# Side-chain swaps in a minibinder against the cyclin-dependent kinases regulatory subunit

The binder covered a patch of β-sheet on the cyclin-dependent kinases regulatory subunit of Eumetazoa. The strands presented histidine, tyrosine and aliphatic side chains, and the surrounding loops added acidic residues, more tyrosines and a proline.

Target sequence: MGERGIYYSDKYYDDVYEYRHVHLPKELVSRVPKHRLMTEREWRALGIQQSVGWVHYMIHEPEPHVILFRRPRTDVPPTENVHSEPKSQHA

Starting minibinder, 69 residues: GQEALIKKYEAELKARAIKLSKELPDKSYYDVALKAGMEVFAEHGLNFYLTSIPVHEMAKRLSILLMAQ

Co-folded model of the target and the binder:
Amino acid sequence: MGERGIYYSDKYYDDVYEYRHVHLPKELVSRVPKHRLMTEREWRALGIQQSVGWVHYMIHEPEPHVILFRRPRTDVPPTENVHSEPKSQHA
Amino acid sequence: GQEALIKKYEAELKARAIKLSKELPDKSYYDVALKAGMEVFAEHGLNFYLTSIPVHEMAKRLSILLMAQ
Repeated sequence: MGERGIYYSDKYYDDVYEYRHVHLPKELVSRVPKHRLMTEREWRALGIQQSVGWVHYMIHEPEPHVILFRRPRTDVPPTENVHSEPKSQHA
Repeated sequence: GQEALIKKYEAELKARAIKLSKELPDKSYYDVALKAGMEVFAEHGLNFYLTSIPVHEMAKRLSILLMAQ
């Protein structure tokens, strides 16, 4: 009842995506659809607060309070040739 | 790839998940399963990519195992 609310995991990665999962408090779990993925509007309505681009991509059936998110990686530098072209900022 | 490695190290993954679940009682079984995978793979010098299908199936199976404890 006096819990801190929603837990957000650290991010983890593969070659394409970054991932995060979230634990919902017990009071909110009944609002999670059991057989379909939520839209951004829907999971924000549950109180999940995170930056844009996160997609509810898979249901973890054994633990319905665990919500799985992924998005394209954001840890890749915008330019890969920093030494040879600073113009990525203007082009 | 990872499916074959997960199967190869299945017993070690199960044992590690059980050990970690007792050490980390406030973590979800999903958290514990991911940590078990990362630790076992690292101990064998292997990359552990959290790709959707094989890792999710591993995490689901380990979660079911831990719930039965």

All structures and binding effects were computed, not measured. Each mutant was made from, and compared with, the best design so far, called the parent. Every swap was in the binder.

## Ser28→Glu and Leu50→Phe

Both positions lay in loops: Ser28 hydrogen-bonded to target His23, and Leu50 rested against target Tyr12. The pair amounted to a large downgrade in predicted binding. The mutant could not be placed reliably on the target, leaving the cause unclear.

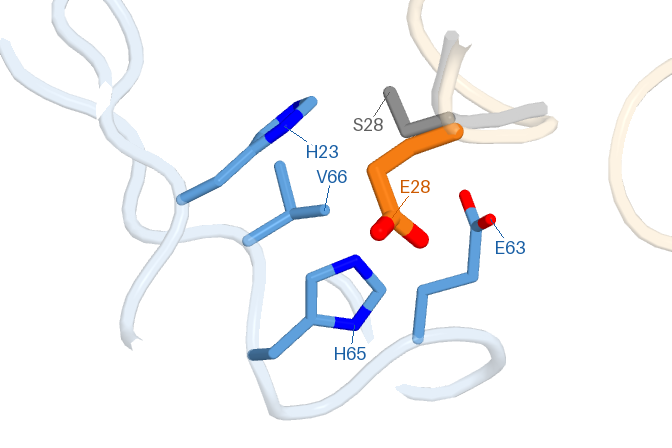
Ser28→Glu overlaid on the parent's pose, with the old side chain gray, the new one orange, and target His23, Glu63, His65 and Val66 blue. Here and below, any dashes link polar atoms that lie close in one sampled model; the text counts only contacts that most of the models share.

## Ser52→Trp and Ser63→Asp

Loop residue Ser52 had no lasting contact, while Ser63, in helix 3, hydrogen-bonded to target His60 and touched Pro62. As for binding, the mutant was predicted to hold about as tightly as the parent. Neither new residue engaged the target steadily, the binder shifted, and its Lys60 lost a salt bridge to target Glu61, which suggested that these polar links were dispensable. The parent was kept.

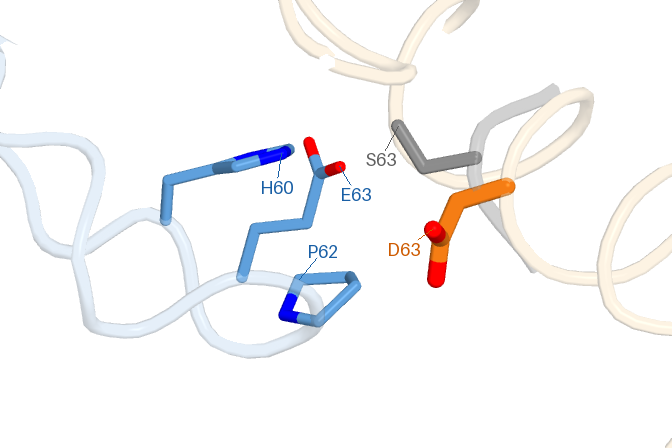
Ser63→Asp beside target His60, Pro62 and Glu63.

## Tyr30→Thr and Ser63→His

Tyr30, in helix 2, nestled among target His21, His60, Val66 and Leu68 and made a backbone hydrogen bond to Glu63. Binder Ser63 also met target His60. The variant showed far poorer predicted binding, and no dependable complex emerged. Threonine was probably too small to replace the ring, although the histidine may have contributed.

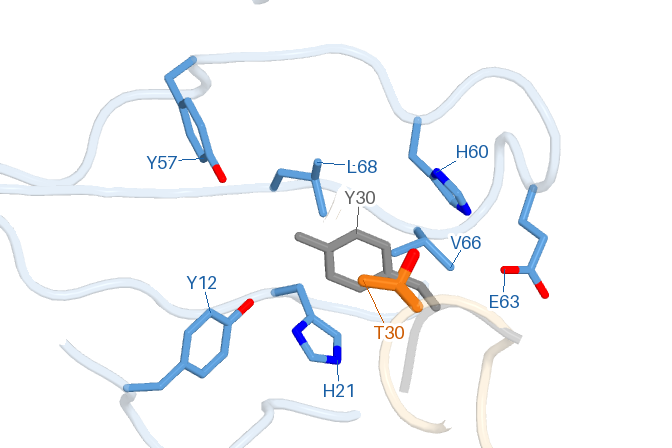
Tyr30→Thr overlaid on the parent's pose, near target His21, His60, Val66 and Leu68.

## Ser28→His and Lys60→Phe

Ser28 bonded to target His23, while Lys60, in helix 3, paired with target Glu61 and leaned on Pro62. The swaps left predicted binding about the same, and the parent stayed. In a shifted pose, His28 hydrogen-bonded to target His23 and His65, and Phe60 lay against target His60 and Pro62. These and other gains may have offset the lost salt bridge and the contacts lost by binder Ser63 and Ile64.

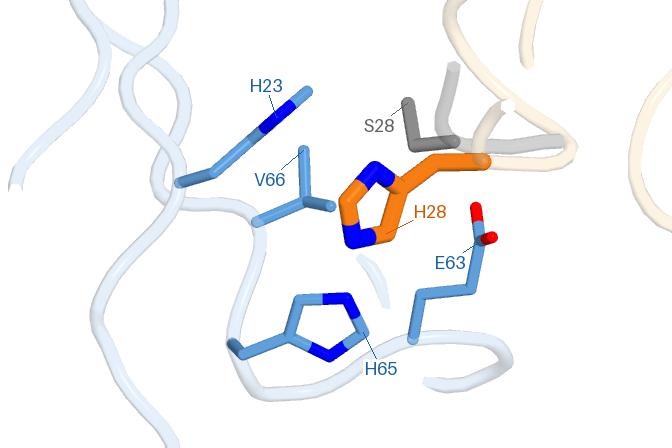
Ser28→His beside target His23, Glu63, His65 and Val66.

## Tyr49→His and Leu50→Pro

These loop neighbors touched target Asp14 and Tyr12, respectively. The pair was a large upgrade to predicted binding and was carried forward. Neither new residue held a steady contact, so contacts did not explain the gain. Proline may have stiffened the loop in a useful shape.

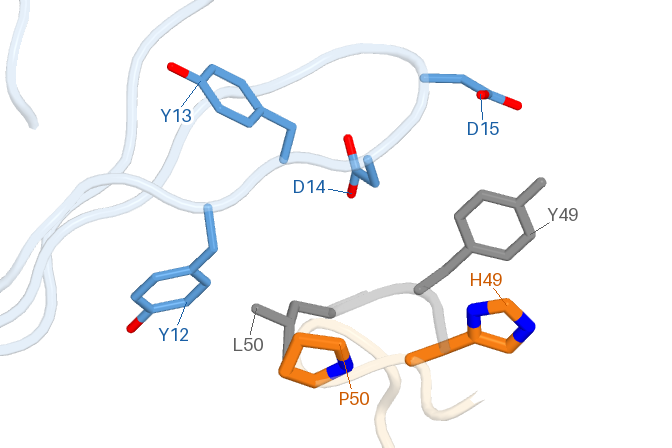
Leu50→Pro and Tyr49→His beside target Tyr12, Tyr13, Asp14 and Asp15.

## Asp31→Tyr and Lys60→Met

Asp31, in helix 2, hydrogen-bonded to target His21 and His23, and Lys60 paired with target Glu61. This mutant was predicted to bind far more loosely and had no trustworthy pose. Because the salt bridge had been lost before without harm, the bulky tyrosine was the likelier cause.

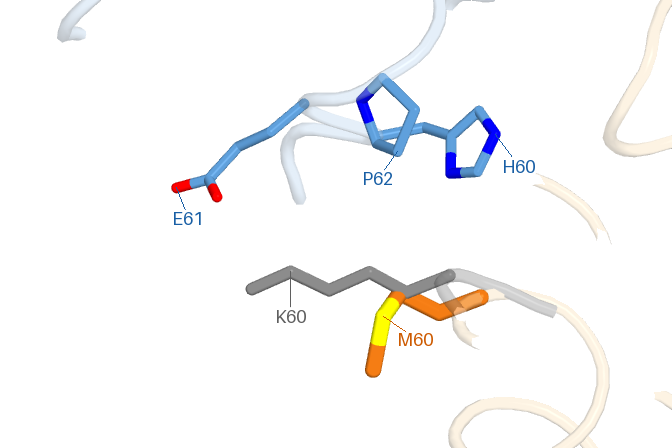
Lys60→Met overlaid on the parent's pose, near target His60, Glu61 and Pro62.

## Asp31→Thr and Ile64→Phe

Asp31 bridged the same two target histidines, and Ile64, in helix 3, touched target Pro62. The variant showed much poorer computed binding. Phe64 kept the proline contact, but Thr31 only grazed the histidines, suggesting that they favored a carboxylate partner.

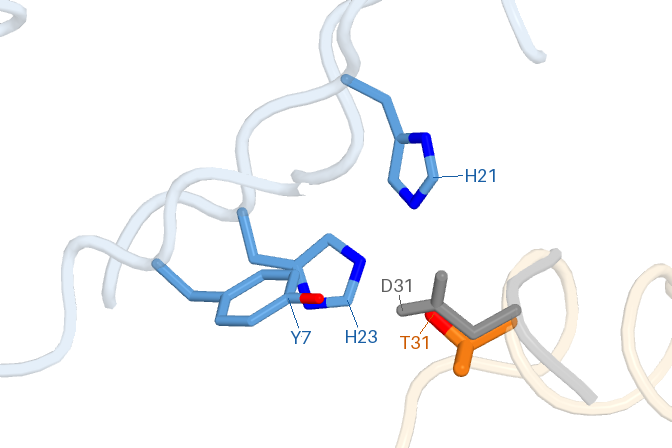
Asp31→Thr beside target Tyr7, His21 and His23.

## Thr51→Gly and Ser63→Thr

Loop residue Thr51 lay against target Tyr12, Asp14 and Tyr19, and Ser63 bonded to target His60. The swaps rendered the binder more potent in predicted binding, making it the new parent. Thr63 kept the hydrogen bond and packed against target His60, Pro62 and Glu63, plausibly helped by its added methyl group. Gly51 made little contact but may have made room for binder Pro50, which now reached target Asp14 and Tyr19. Binder Asp31 lost its bond to target His23.

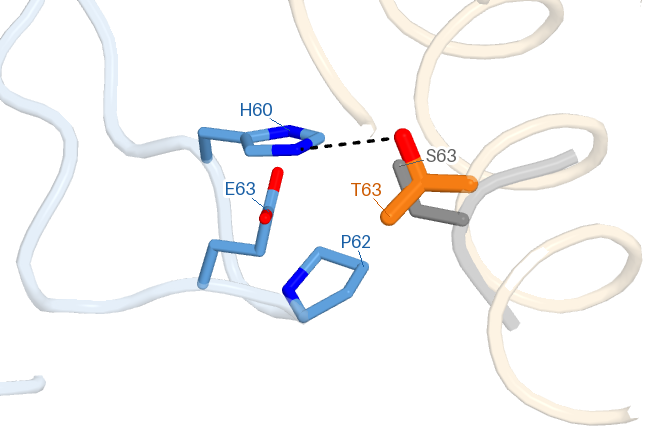
Ser63→Thr beside target His60, Pro62 and Glu63.

## Asp31→Asn, His56→Asn and Ile64→Val

Asp31 bonded to target His21, while His56 and Ile64, in helix 3, touched target Met58 and Pro62, respectively. The trio was a severe downgrade to modelled binding and gave no reliable complex. Removing the charge beside the target histidines may have mattered, but no swap was tested alone.

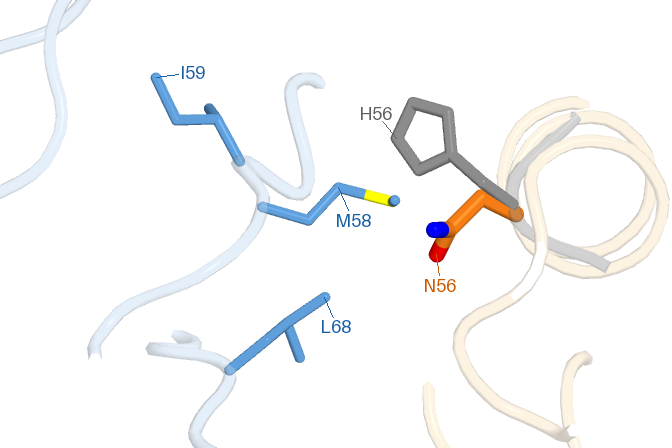
His56→Asn overlaid on the parent's pose, near target Met58, Ile59 and Leu68.

## Asp31→Glu and Leu34→Glu

Along helix 2, Asp31 met target His21 and Leu34 covered target Tyr12. With these swaps, the binder was expected to hold far more loosely, and its placement was uncertain. Glutamate may have been too long at position 31, too polar at 34, or both.

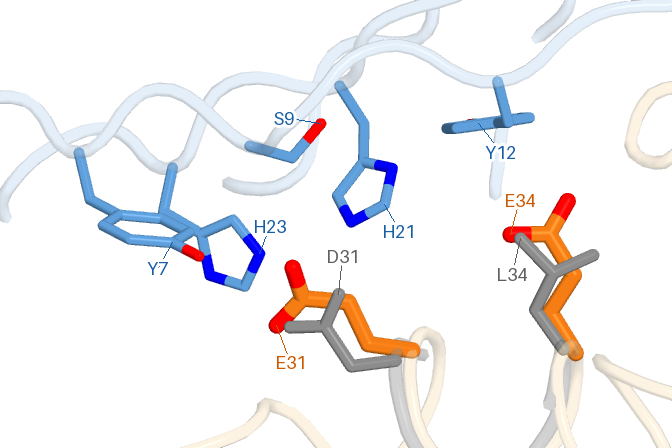
Asp31→Glu and Leu34→Glu overlaid on the parent's pose, near target Tyr12, His21 and His23.

## Tyr30→Leu, Gly51→Val and Met67→Arg

Tyr30 sat on the target's sheet, Gly51 brushed target Tyr19, Tyr57 and Met58, and Met67, in helix 3, touched target Pro62. The variant showed far poorer predicted binding, with no convincing pose. A lost ring, a crowded loop or a charge beside the proline could each have been responsible.

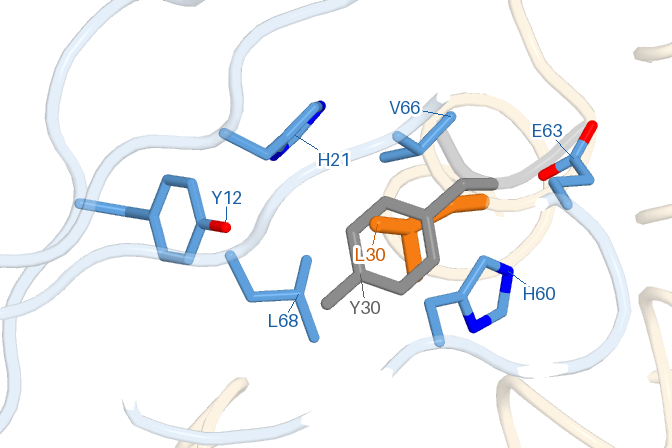
Tyr30→Leu with target His21, His60, Val66 and Leu68.

## Leu34→Ser and Ile64→Glu

Leu34 and Ile64 made nonpolar contacts with target Tyr12 and Pro62, respectively. The swaps rendered the binder much less potent in computed binding. No secure pose was found; presumably polar side chains suited one or both rings poorly.

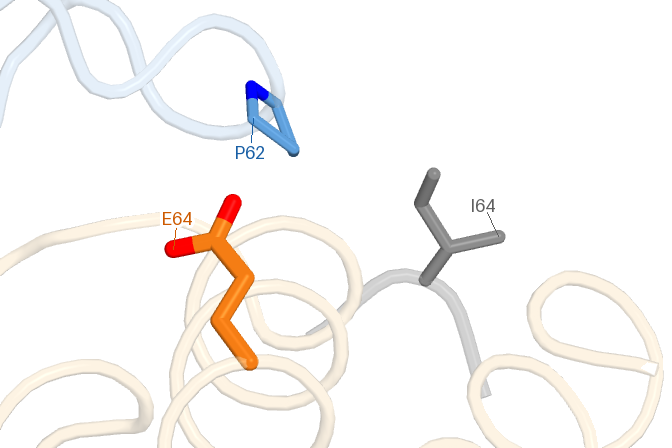
Ile64→Glu overlaid on the parent's pose, near target Pro62.

## Tyr30→Asn and His56→Leu

Tyr30 lay against target Val66, Leu68 and two histidines, and His56 against target Met58. The pair counted as a large downgrade in predicted binding, with the complex left unresolved. A small polar amide probably could not supply tyrosine's broad packing surface, though Leu56 may also have cost something.

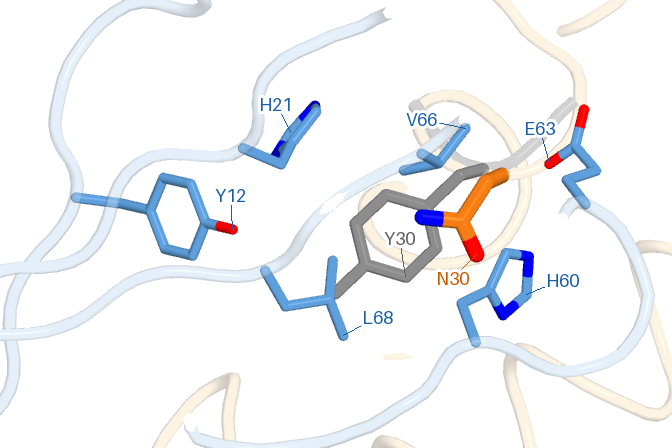
Tyr30→Asn overlaid on the parent's pose, near target His21, His60, Val66 and Leu68.

## Gly51→Ser and Lys60→Val

Gly51 skimmed the target near Tyr19, and Lys60 engaged target Glu61 and Pro62. This mutant was predicted to bind much more loosely. Ser51 found no steady partner, and the binder moved, with Val60 now against target Leu68. Binder Tyr30 lost target His60, Glu63 and Val66, a disruption that likely contributed to the decline.

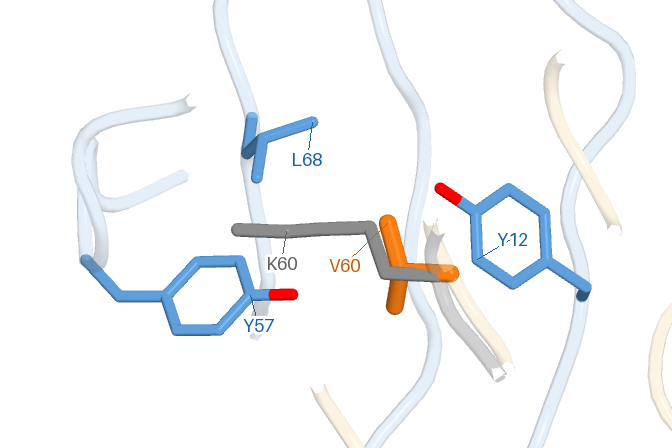
Lys60→Val with the parent overlaid on the new pose, near target Tyr12, Tyr57 and Leu68.

## Gly51→Asp and Thr63→Val

Gly51 lay close to target Tyr19, and Thr63 hydrogen-bonded to target His60. The variant showed far poorer modelled binding and could not be positioned with confidence. Valine lacked the hydroxyl, but that bond had been expendable earlier, so a charged side chain crowding the loop seemed the likelier cause.

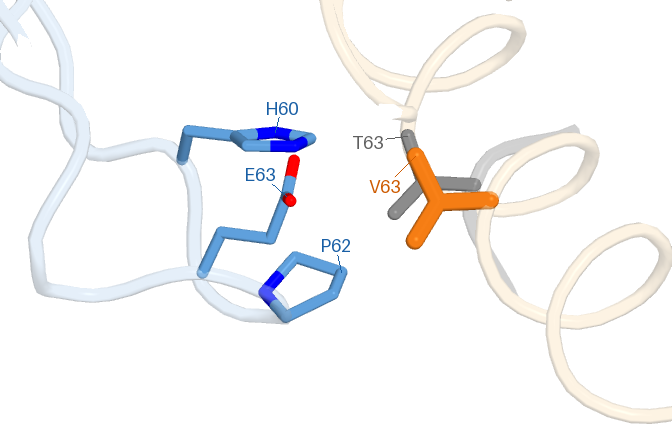
Thr63→Val overlaid on the parent's pose, near target His60, Pro62 and Glu63.

## Asp31→Tyr, Gly51→Val and Lys60→Val

Asp31 bonded to target His21, Gly51 grazed target Tyr19, and Lys60 paired with target Glu61. The swaps rendered predicted binding far weaker, leaving no credible pose. Each had already appeared in a poorly ranked mutant, always with other swaps, so their effects remained entangled.

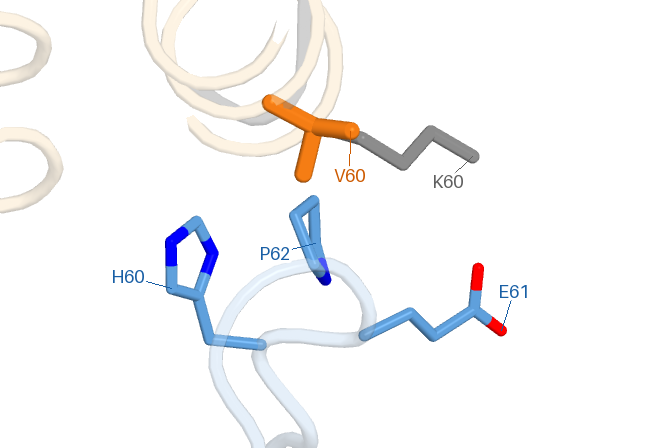
Lys60→Val overlaid on the parent's pose, near target His60, Glu61 and Pro62.

## Met38→Trp, His49→Tyr and Ala59→Ile

Met38, in helix 2, had no steady contact. His49 hydrogen-bonded to target Asp14 in this parent, and Ala59, in helix 3, scarcely reached target His60. The trio was an upgrade to predicted binding and became the parent. Trp38 spread over target Tyr12, Ser84 and Glu85, Tyr49 rested on target Asp14, and Ile59 remained marginal. Binder Asp31 regained its bond to target His23, while Thr63 lost its bond to target His60. The large indole plausibly helped by extending the interface, although its effect was not isolated.

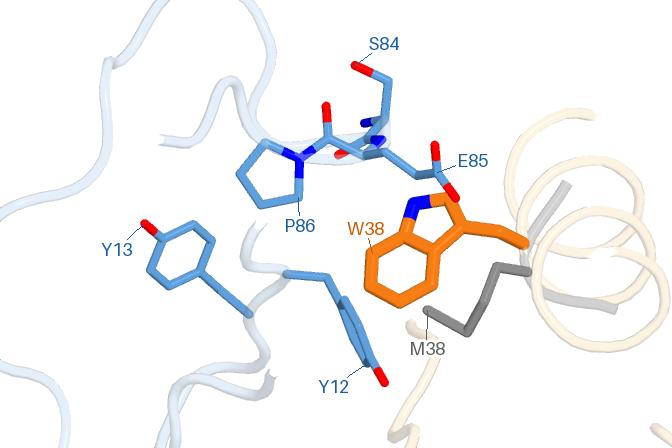
Met38→Trp with the parent overlaid on the new pose, near target Tyr12, Tyr13, Ser84, Glu85 and Pro86.

## Tyr30→Met and Met67→Glu

Tyr30 occupied its site on the target's sheet, and Met67 touched target Pro62. This mutant was predicted to bind far more loosely and had no well-defined pose. Flexible methionine may have replaced the flat ring poorly, and glutamate was probably ill suited to the nonpolar proline.

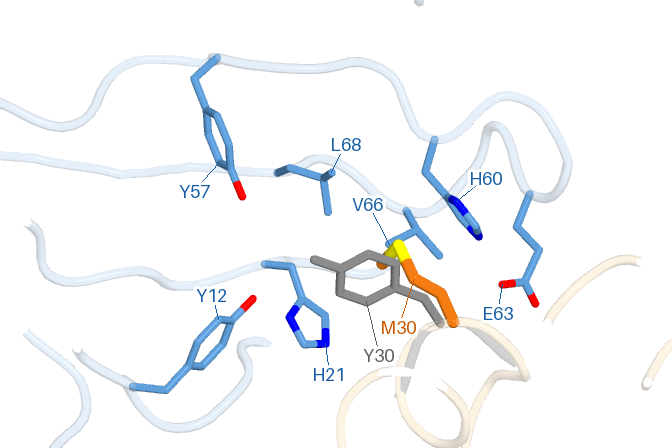
Tyr30→Met overlaid on the parent's pose, near target His21, His60, Val66 and Leu68.

## What the target wanted from a binder

The best design overall: GQEALIKKYEAELKARAIKLSKELPDKSYYDVALKAGWEVFAEHGLNFYPGSIPVHEMIKRLTILLMAQ

It carried Met38→Trp, Leu50→Pro, Thr51→Gly, Ala59→Ile and Ser63→Thr, with Tyr49 restored. Its interface was modelled with confidence, and its predicted binding was far better than that of the start.

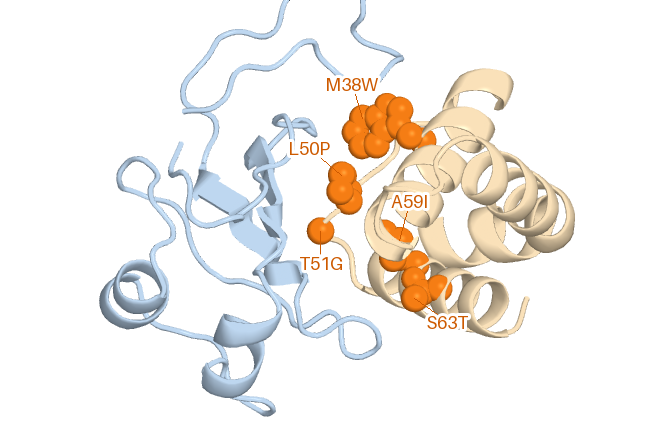
The final complex, with the target pale blue, the binder pale orange, and side chains that differ from the start as orange spheres.

In helix 2, the predictions favored Tyr30 against the target's sheet and Asp31 facing target His21 and His23. Every mutant that replaced either fared far worse, though all carried other swaps. They also favored nonpolar bulk, Leu34 and Trp38, around target Tyr12, and a compact Pro50–Gly51 loop beside target Tyr19. Along helix 3, the favored design placed His56 on target Met58 and surrounded target Pro62 with Lys60, Thr63 and Met67. The salt bridge from position 60 and the hydrogen bond from 63 appeared optional.

With the same caution about combined swaps, the predictions argued against removing the ring at binder position 30, changing the length or charge at 31, adding a side chain back at 51, and placing polar or charged residues at 34, 64 or 67.